# Designing a minibinder against a Lacticaseibacillus protein

The target is a Gfo/Idh/MocA-like oxidoreductase N-terminal domain-containing protein from Lacticaseibacillus.

Target sequence: MLNLALIGIDANTDNVLAAIREDGRYFVNAAYADTFECNVQFSMKHEIDSIYMQVRPLLKRTDIDVVYVASTVPHVQSVVLKALRAGKTVLIADNVPNLPEHGDLIRVAHNDREALAEELTIVANALTEPLAFDFDPVI

Starting binder: QSELFREFEKNLKLFLKLMKKNGFSDKVVKIIEKNGKKFLKEIEADDDLDDDEIEEAANAILDAMFKRMRRKARRRKQ

Modelled complex:
Amino acid sequence: MLNLALIGIDANTDNVLAAIREDGRYFVNAAYADTFECNVQFSMKHEIDSIYMQVRPLLKRTDIDVVYVASTVPHVQSVVLKALRAGKTVLIADNVPNLPEHGDLIRVAHNDREALAEELTIVANALTEPLAFDFDPVI
Amino acid sequence: QSELFREFEKNLKLFLKLMKKNGFSDKVVKIIEKNGKKFLKEIEADDDLDDDEIEEAANAILDAMFKRMRRKARRRKQ
């Protein structure tokens, strides 16, 4: 099971959360928002375990594997970069421009529900599969 | 550093308002306010904390209050 945190709460976040929970391989255990009342109401409604009003303490959690980042988060490109530097796989909202270069650690949370479900499978497989090969040291 | 404490105080006030809207008694709200303010003063008095530690402590207070509110709301559903 993979631990996932939500960074940003808007109308799209409800749909993304529903898809994440339908997949069943993710525990959504934390949420950040810059609006306190919104964060508390959303997190109570969706039974999210912990709330954050600062991104940095959330990203310091070593138990979190994946973060969803909403397009409405202030300085969204900087938040994505900080998440990558913290070792997280990033699921970024659709239509966010100017994403940092990242290799394969950023996946897009497509607005289309079936496309989003496929991305969630790709993320889960990448994080739970054994290494594709292992150089056995030839003795 | 003082900006982090001002932001925390703002969020504490908003949280107490939200508790009243969710049917917490004035007595319970007052106890939680007192404990939140006490913890904030303890963090402010600790000169050894850097900004990262202050952010973590302030967030931990708000999160603990959130968990108490969620636990109370769950008991009311039963």
């Amino acid at each position: 099971m993979l631990n996932l945190a939500l960074i940003g709460i808007d109308a799209n976040t409800d749909n993304v959360l529903a898809a994440i929970r339908e997949d069943g391989r993710y525990f959504v255990n934390a949420a950040y928002a810059d609006t306190f009342e919104c964060n508390v109401q959303f997190s109570m409604k969706h039974e999210i375990d912990s709330i954050y009003m600062q991104v940095r303490p959330l990203l310091k959690r070593t138990d979190i594997d994946v973060v969803y980042v909403a397009s409405t988060v202030p300085h969204v490109q900087s938040v994505v970069l900080k998440a990558l530097r913290a070792g997280k796989t990033v699921l970024i909202a659709d239509n966010v421009p100017n994403l940092p270069e990242h290799g394969d650690l950023i996946r897009v949370a497509h607005n289309d529900r079936e496309a989003l479900a496929e991305e969630l499978t790709i993320v889960a497989n990448a994080l739970t599969e054994p290494l594709a090969f292992d150089f056995d040291p030839v003795i | 550093q003082s900006e982090l404490f001002r932001e925390f105080e703002k969020n504490l006030k908003l949280f107490l308002k939200l508790m009243k809207k969710n049917g917490f008694s004035d007595k319970v709200v007052k106890i939680i306010e007192k404990n939140g303010k006490k913890f904030l003063k303890e963090i402010e008095a600790d000169d050894d904390l850097d900004d990262d530690e202050i952010e973590e402590a302030a967030n931990a207070i708000l999160d603990a209050m959130f968990k108490r509110m969620r636990r109370k709301a769950r008991r009311r559903k039963q």

All structures and binding outcomes here come from computer predictions, not from measurements.

## The surface of the target helix

The first variant makes two edits to the starting binder, p.Asn11Phe and p.Leu14Gln. Binder Asn11 rests against target Phe36, which binder Leu14 only grazes. Predicted binding is about the same, so the starting design remains the current lead. The new phenylalanine lies against target Met53 and the glutamine against target Phe36, while binder Phe15 loses target Val40. The gains and losses may cancel.

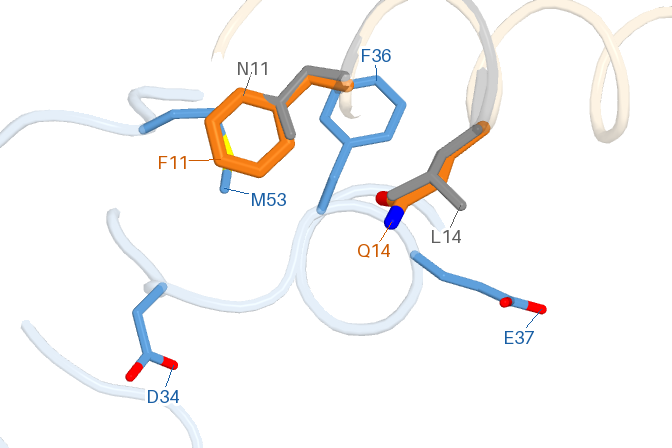
Edits p.Asn11Phe and p.Leu14Gln, with old side chains in gray, new ones in orange, and target Asp34, Phe36, Glu37 and Met53 in blue. Only one of the repeated predictions is pictured each time, with dashes for its possible hydrogen bonds; the text follows the consensus of the predictions, so the two can differ.

Next come p.Leu18Trp and p.Phe66Val. Binder Leu18 touches target Glu37 and Val40, and binder Phe66 sits among target Val40, Ser43, Met44 and Ile51. The pair is predicted to diminish binding greatly and is dropped. The binder cannot be placed reliably, so its new contacts are unknown. Tryptophan may be too bulky, valine too small, or both.

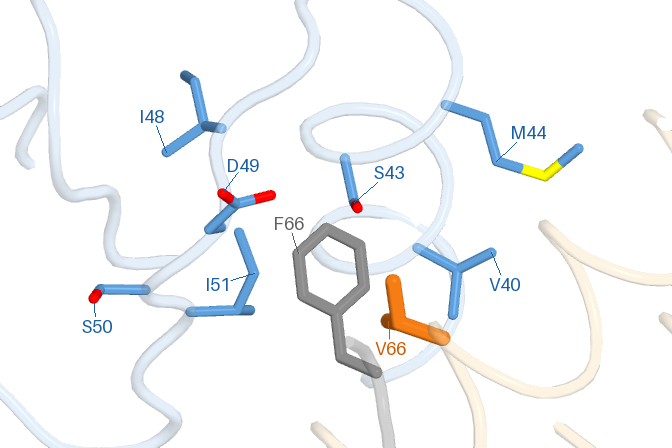
Edit p.Phe66Val with target Val40, Ser43, Met44 and Ile51.

On its own, p.Leu18Lys replaces the same leucine beside target Glu37 and Val40. It is predicted to diminish binding, and leucine stays. No trustworthy model of the complex emerges. Lysine could in principle pair with the glutamate, but nonpolar contact with the valine probably matters more.

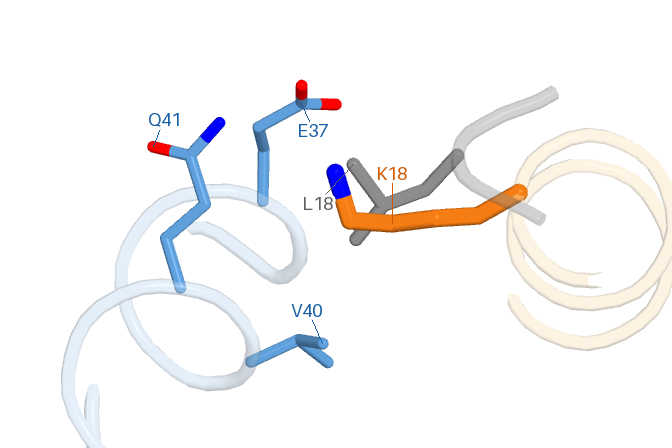
Edit p.Leu18Lys with target Glu37, Val40 and Gln41.

Another variant combines p.Glu55Lys and p.Phe66Ala. The glutamate forms a salt bridge with target Arg56, and the ring covers the patch around target Met44 and Ile51. These edits are predicted to diminish binding sharply, and neither is kept. The bound arrangement is uncertain. Lysine could repel the arginine and alanine would leave the patch uncovered, but the two effects cannot be separated.

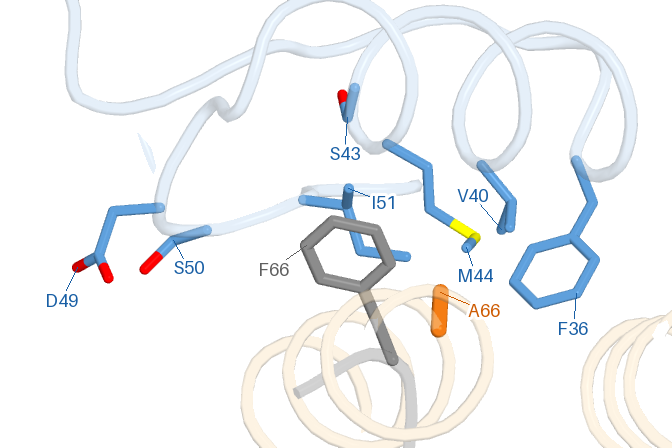
Edit p.Phe66Ala, overlaid on the earlier design's pose, with target Val40, Ser43, Met44 and Ile51.

In binder helix 1, p.Glu7Arg and p.Leu14Ala change residues that merely brush target Gln54 and Phe36, respectively. Predicted binding hardly moves, and the current lead stands. The arginine hydrogen-bonds to target Gln54 and the backbone of target Met53, and the alanine meets target Phe36. Binder Phe15 again loses target Val40, which may offset these additions.

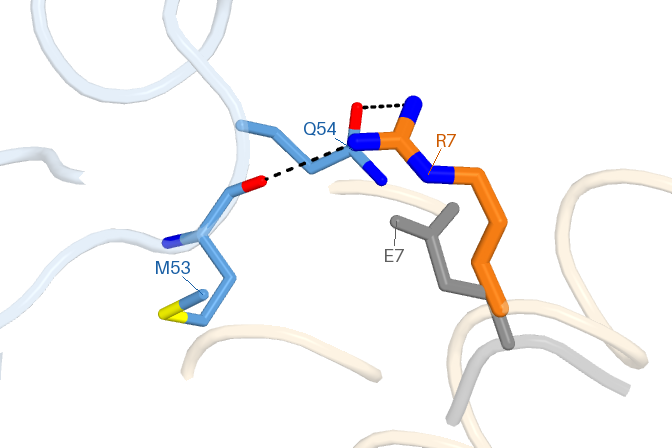
Edit p.Glu7Arg with target Met53 and Gln54.

The edits p.Leu14Val, p.Phe66Tyr and p.Met69Leu arrive together. The original leucine skims target Phe36, the phenylalanine contacts target Val40, Ser43, Met44 and Ile51, and the methionine leans on target Met44. This variant is predicted to boost binding and becomes the current lead.

Binder Val14 now fits against target Phe36 and Glu37, and binder Leu69 keeps the contact with target Met44. Binder Tyr66 lies against target Ser43, Met44, Ser50 and Ile51, and hydrogen-bonds to the backbone of target Ser43 and Ile48. A ring tipped with a hydroxyl plausibly suits a nonpolar patch bordered by accessible backbone, although any of the three edits may contribute.

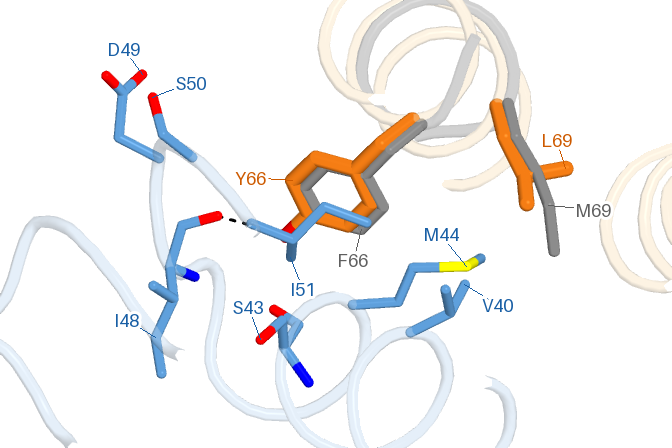
Edits p.Phe66Tyr and p.Met69Leu with target Ser43, Met44, Ile48, Ser50 and Ile51.

With p.Leu18Glu, an acid replaces the leucine that now rests on target Val40. The edit is predicted to diminish binding severely and is discarded. There is no dependable bound structure to inspect. Since both charges fare poorly, the site probably prefers a nonpolar group, and repulsion from target Glu37 could explain why glutamate is especially costly.

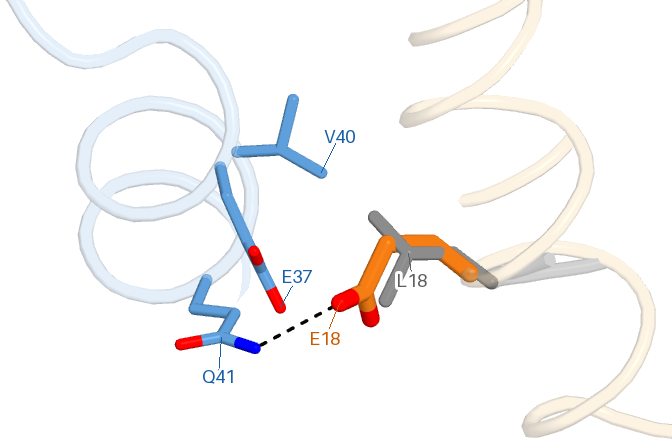
Edit p.Leu18Glu with target Glu37, Val40 and Gln41.

## Around the target strand

The next pair is p.Phe39Lys and p.Glu55Gln. Binder Phe39, in helix 2, has no lasting contact with the target, while binder Glu55 touches target Gln54 and forms a salt bridge with target Arg56. Together they are predicted to boost binding greatly, and both enter the current lead.

The contacts do not explain the size of this gain. The lysine makes no consistent target contact, the glutamine only grazes target Gln54, Arg56 and Pro57, and binder Asp52 gains packing against target Lys60. An indirect effect on how the binder's helices sit is possible, but neither edit is tested alone.

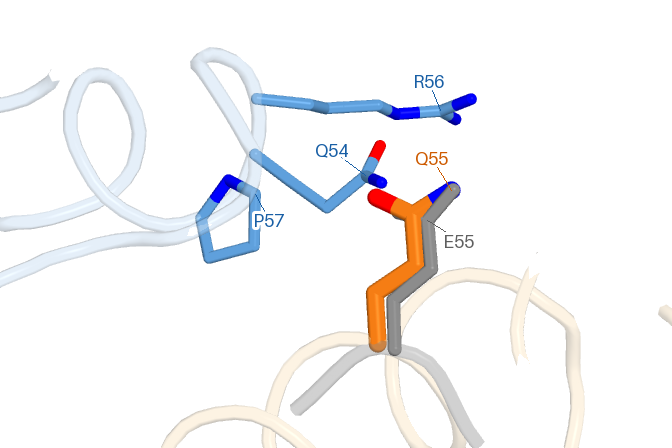
Edit p.Glu55Gln with target Gln54, Arg56 and Pro57.

Along binder helix 3, p.Leu62Val shortens a residue touching target Met53. Its partner, p.Arg70Val, replaces one that forms a salt bridge with target Asp49 and hydrogen-bonds to the backbone of target Ile48 and Asp49. Binding is predicted to stay level, and the edits are not adopted. Binder Val62 contacts target Phe36, Ile51 and Met53, whereas binder Val70 scarcely reaches target Met44. Binder Glu7 gains a hydrogen bond to target Gln54, and binder Tyr66 trades packing on target Ile48 for a bond to the backbone of target Met44. These gains may compensate for the missing arginine.

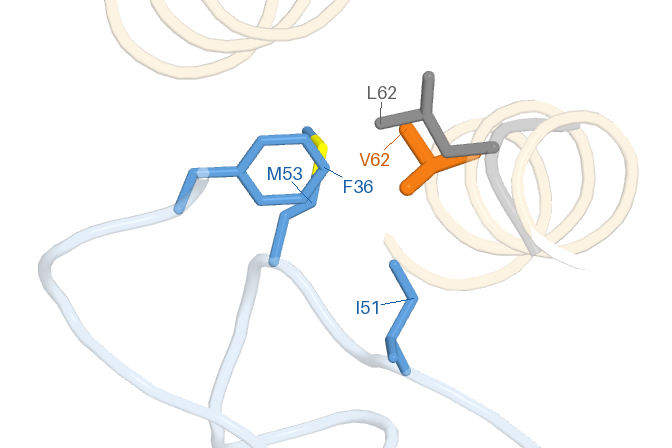
Edit p.Leu62Val with target Phe36, Ile51 and Met53.

The edit p.Asp50Thr changes a binder loop residue with no persistent target contact. It leaves predicted binding essentially unchanged and is not kept. Threonine does not engage the target either, which probably explains the result.

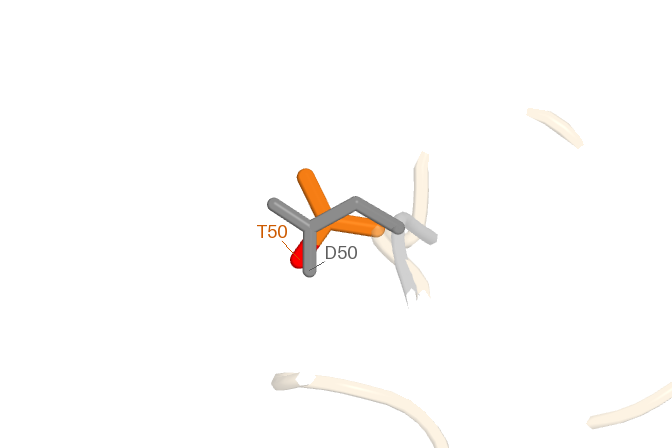
Edit p.Asp50Thr, with no target residue near enough to draw.

One variant joins p.Asp52Glu, p.Glu56Arg and p.Tyr66Phe. Binder Asp52 forms salt bridges with target Arg56 and Lys60, binder Glu56 lightly touches target Pro57 and Lys60, and binder Tyr66 bonds to the backbone of target Ser43 and Ile48. The combination is predicted to diminish binding, so the current lead holds.

Binder Glu52 preserves the salt bridges, and the new arginine just brushes target Pro57. The phenylalanine still covers the patch around target Met44 but cannot make the backbone bonds, and binder Glu7 loses target Met53. The missing hydroxyl is a likely cause, though positive charge added near a basic surface may also count.

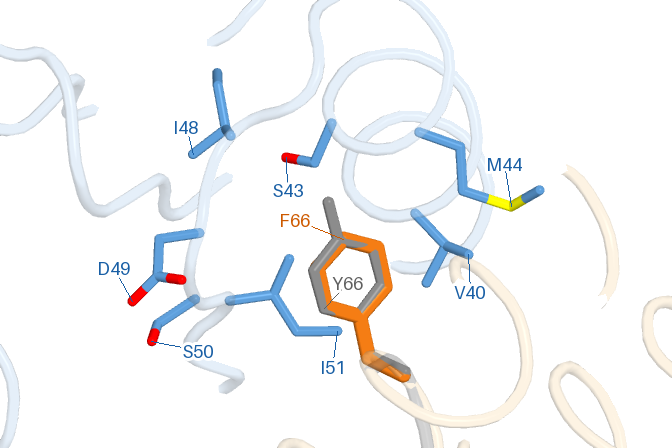
Edit p.Tyr66Phe with target Val40, Ser43, Met44, Ile48 and Ile51.

## The N-terminal part of binder helix 1

Near the start of the chain are p.Gln1Ser and p.Glu7Leu. Binder Gln1 has no regular target partner, and binder Glu7 lies against target Met53. The variant is predicted to boost binding, and both edits carry forward. Serine likewise finds no partner, while leucine retains the methionine contact. A nonpolar neighbor probably suits methionine better than a carboxylate does, though this edit is not isolated.

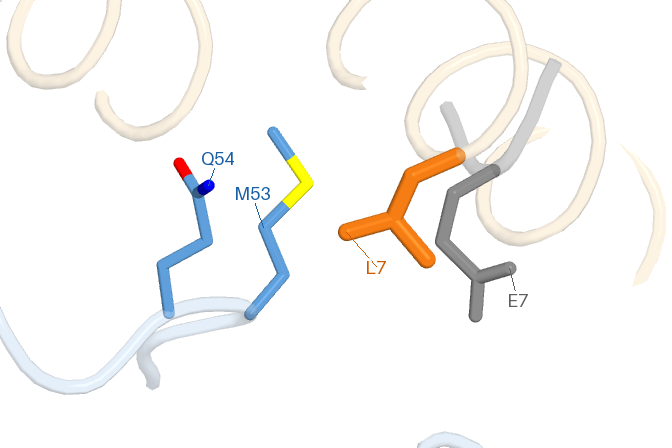
Edit p.Glu7Leu with target Met53 and Gln54.

The single edit p.Phe15Leu replaces a ring resting on target Phe36 and Val40. It is predicted to boost binding and joins the current lead. Leucine keeps the same partners, but contacts shift in helix 3. Binder Arg74 gains a salt bridge with target Glu47, binder Arg70 exchanges its packing and salt bridge with target Asp49 for contact with target Met44, and binder Tyr66 stops packing against target Ile48. The smaller side chain may let the whole binder settle more favorably.

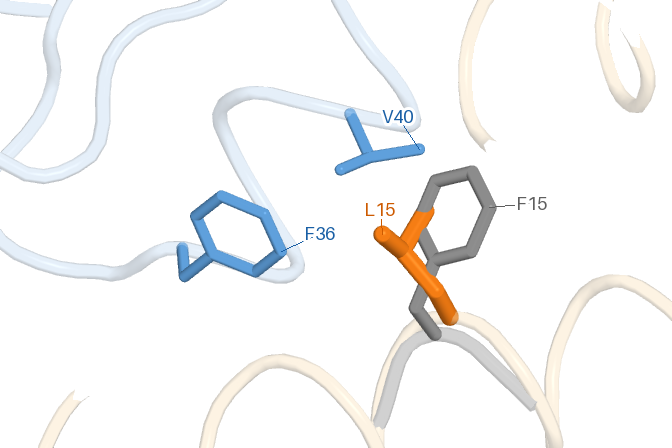
Edit p.Phe15Leu with target Phe36 and Val40.

## Polar contacts along binder helix 3

The edits p.Lys67Val and p.Arg70Lys alter neighboring turns of the helix. Binder Lys67 hydrogen-bonds to target Ser50 and the backbone of target Asp49. Binder Arg70 touches target Met44 and bonds to the backbone of target Ile48 and Asp49. Predicted binding is much the same, and the current lead is retained. The valine hardly touches target Asp49, while the new lysine contacts target Met44 and Glu47 and keeps the bond to target Ile48. Binder Leu18 also loses a contact with target Gln41. The lost hydrogen bonds may be worth little because water can replace them.

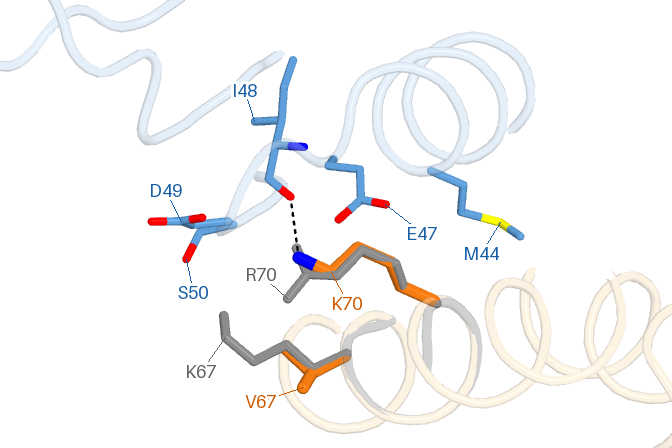
Edits p.Arg70Lys and p.Lys67Val with target Met44, Glu47, Ile48, Asp49 and Ser50.

Next, p.Leu7Met accompanies p.Asn59Glu. Binder Leu7 contacts target Met53 and Gln54, while binder Asn59 rests on target Tyr52 and hydrogen-bonds to the backbone of target Ile51 and Met53. The pair is predicted to diminish binding and is set aside.

The new methionine has no stable partner, and the glutamate abandons the backbone, touching target Met53 and bonding to target Gln54. Some packing is gained farther along helix 3, but binder Phe8 loses target Met53 and binder Asp52 loses target Lys60. Asparagine's amide can both donate and accept hydrogen bonds, as a strand edge requires, whereas a carboxylate only accepts. That mismatch may explain the result, as may the lost packing at binder position 7.

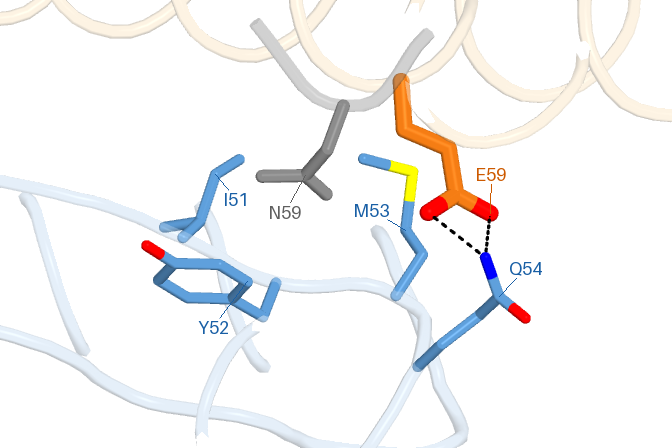
Edit p.Asn59Glu with target Ile51, Tyr52, Met53 and Gln54.

Two lysines change in p.Lys17Asn and p.Lys67Asn. The first, in helix 1, forms a salt bridge with target Glu37, and the second bonds to target Asp49 and Ser50. The predicted effect on binding is negligible, so both lysines stay. Binder Asn17 loses its hold on the target, while binder Asn67 keeps the backbone bond to target Asp49. Among other shifts, binder Tyr66 gains contacts with target Val40 and the Met44 backbone, and binder Arg70 swaps its bond to target Ile48 for a salt bridge with target Glu47. This rearrangement may absorb the losses.

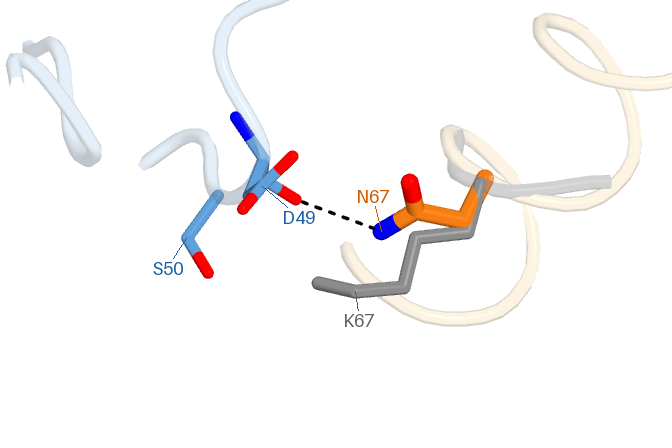
Edit p.Lys67Asn with target Asp49 and Ser50.

In p.Gln55Arg with p.Tyr66Arg, arginines replace the glutamine beside target Gln54 and the tyrosine that lies against target Met44 and Ile51 and bonds to nearby backbone. The variant is predicted to diminish binding drastically and is dropped. Its placement is too uncertain to assign contacts. Arginine is probably a poor substitute for the ring, and at binder position 55 it may be repelled by target Arg56.

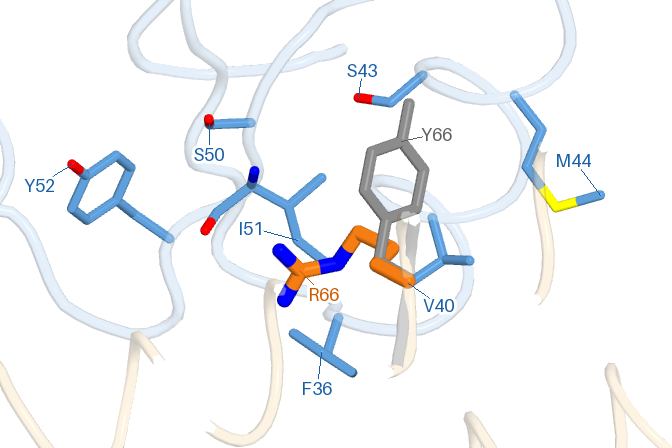
Edit p.Tyr66Arg, overlaid on the earlier design's pose, with target Val40, Ser43, Met44, Ser50 and Ile51.

The edit p.Asp52Ser replaces the acid that pairs with target Arg56 and Lys60. Binding is expected to remain about the same, and aspartate is retained. Serine touches and hydrogen-bonds to target Lys60, while binder Leu18 loses target Gln41. The salt bridges apparently offer little beyond a neutral hydrogen bond here.

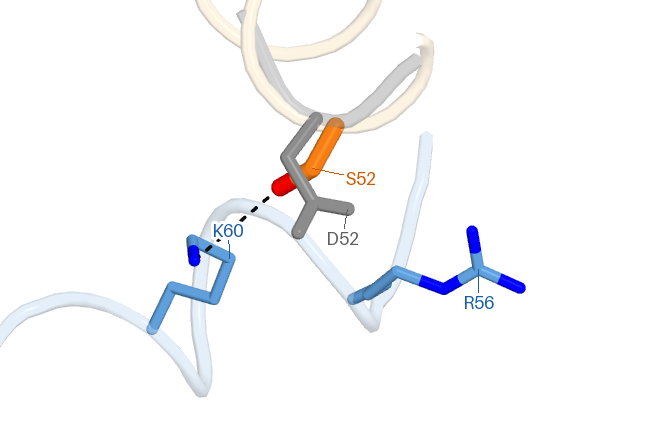
Edit p.Asp52Ser with target Arg56 and Lys60.

## The whole interface

The best design overall is the current lead, carrying p.Gln1Ser, p.Glu7Leu, p.Leu14Val, p.Phe15Leu, p.Phe39Lys, p.Glu55Gln, p.Phe66Tyr and p.Met69Leu. Together these edits are predicted to boost binding greatly over the start, and the interface is modelled with confidence.

Final binder: SSELFRLFEKNLKVLLKLMKKNGFSDKVVKIIEKNGKKKLKEIEADDDLDDDEIQEAANAILDAMYKRLRRKARRRKQ

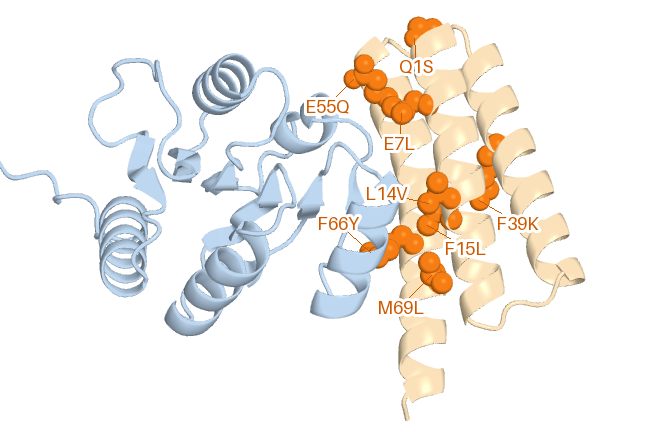
The final complex, with the target in pale blue, the binder in pale orange, and side chains that differ from the start as orange spheres.

On binder helix 1, the predictions favor moderately sized nonpolar side chains: Leu7 against target Met53, and binder Val14, Leu15 and Leu18 over target Phe36 and Val40. Single edits support leucine at positions 15 and 18.

On binder helix 3, they favor side chains that both pack and hydrogen-bond to the target backbone. Binder Tyr66 does this around target Ser43 and Ile48, and binder Asn59 along target Ile51 to Met53, while aliphatic residues at binder positions 62 and 69 cover target Met53 and Met44. Neutral Gln55 together with Lys39 in the binder is also favored, for reasons that remain unclear. All of these preferences rest on combined edits. The polar contacts at binder positions 17, 52, 67 and 70 appear more replaceable.

The predictions argue against a charge at binder position 18. Less directly, they also disfavor a small or charged residue at 66, a positive charge at 55, and an acid in place of the amide at 59.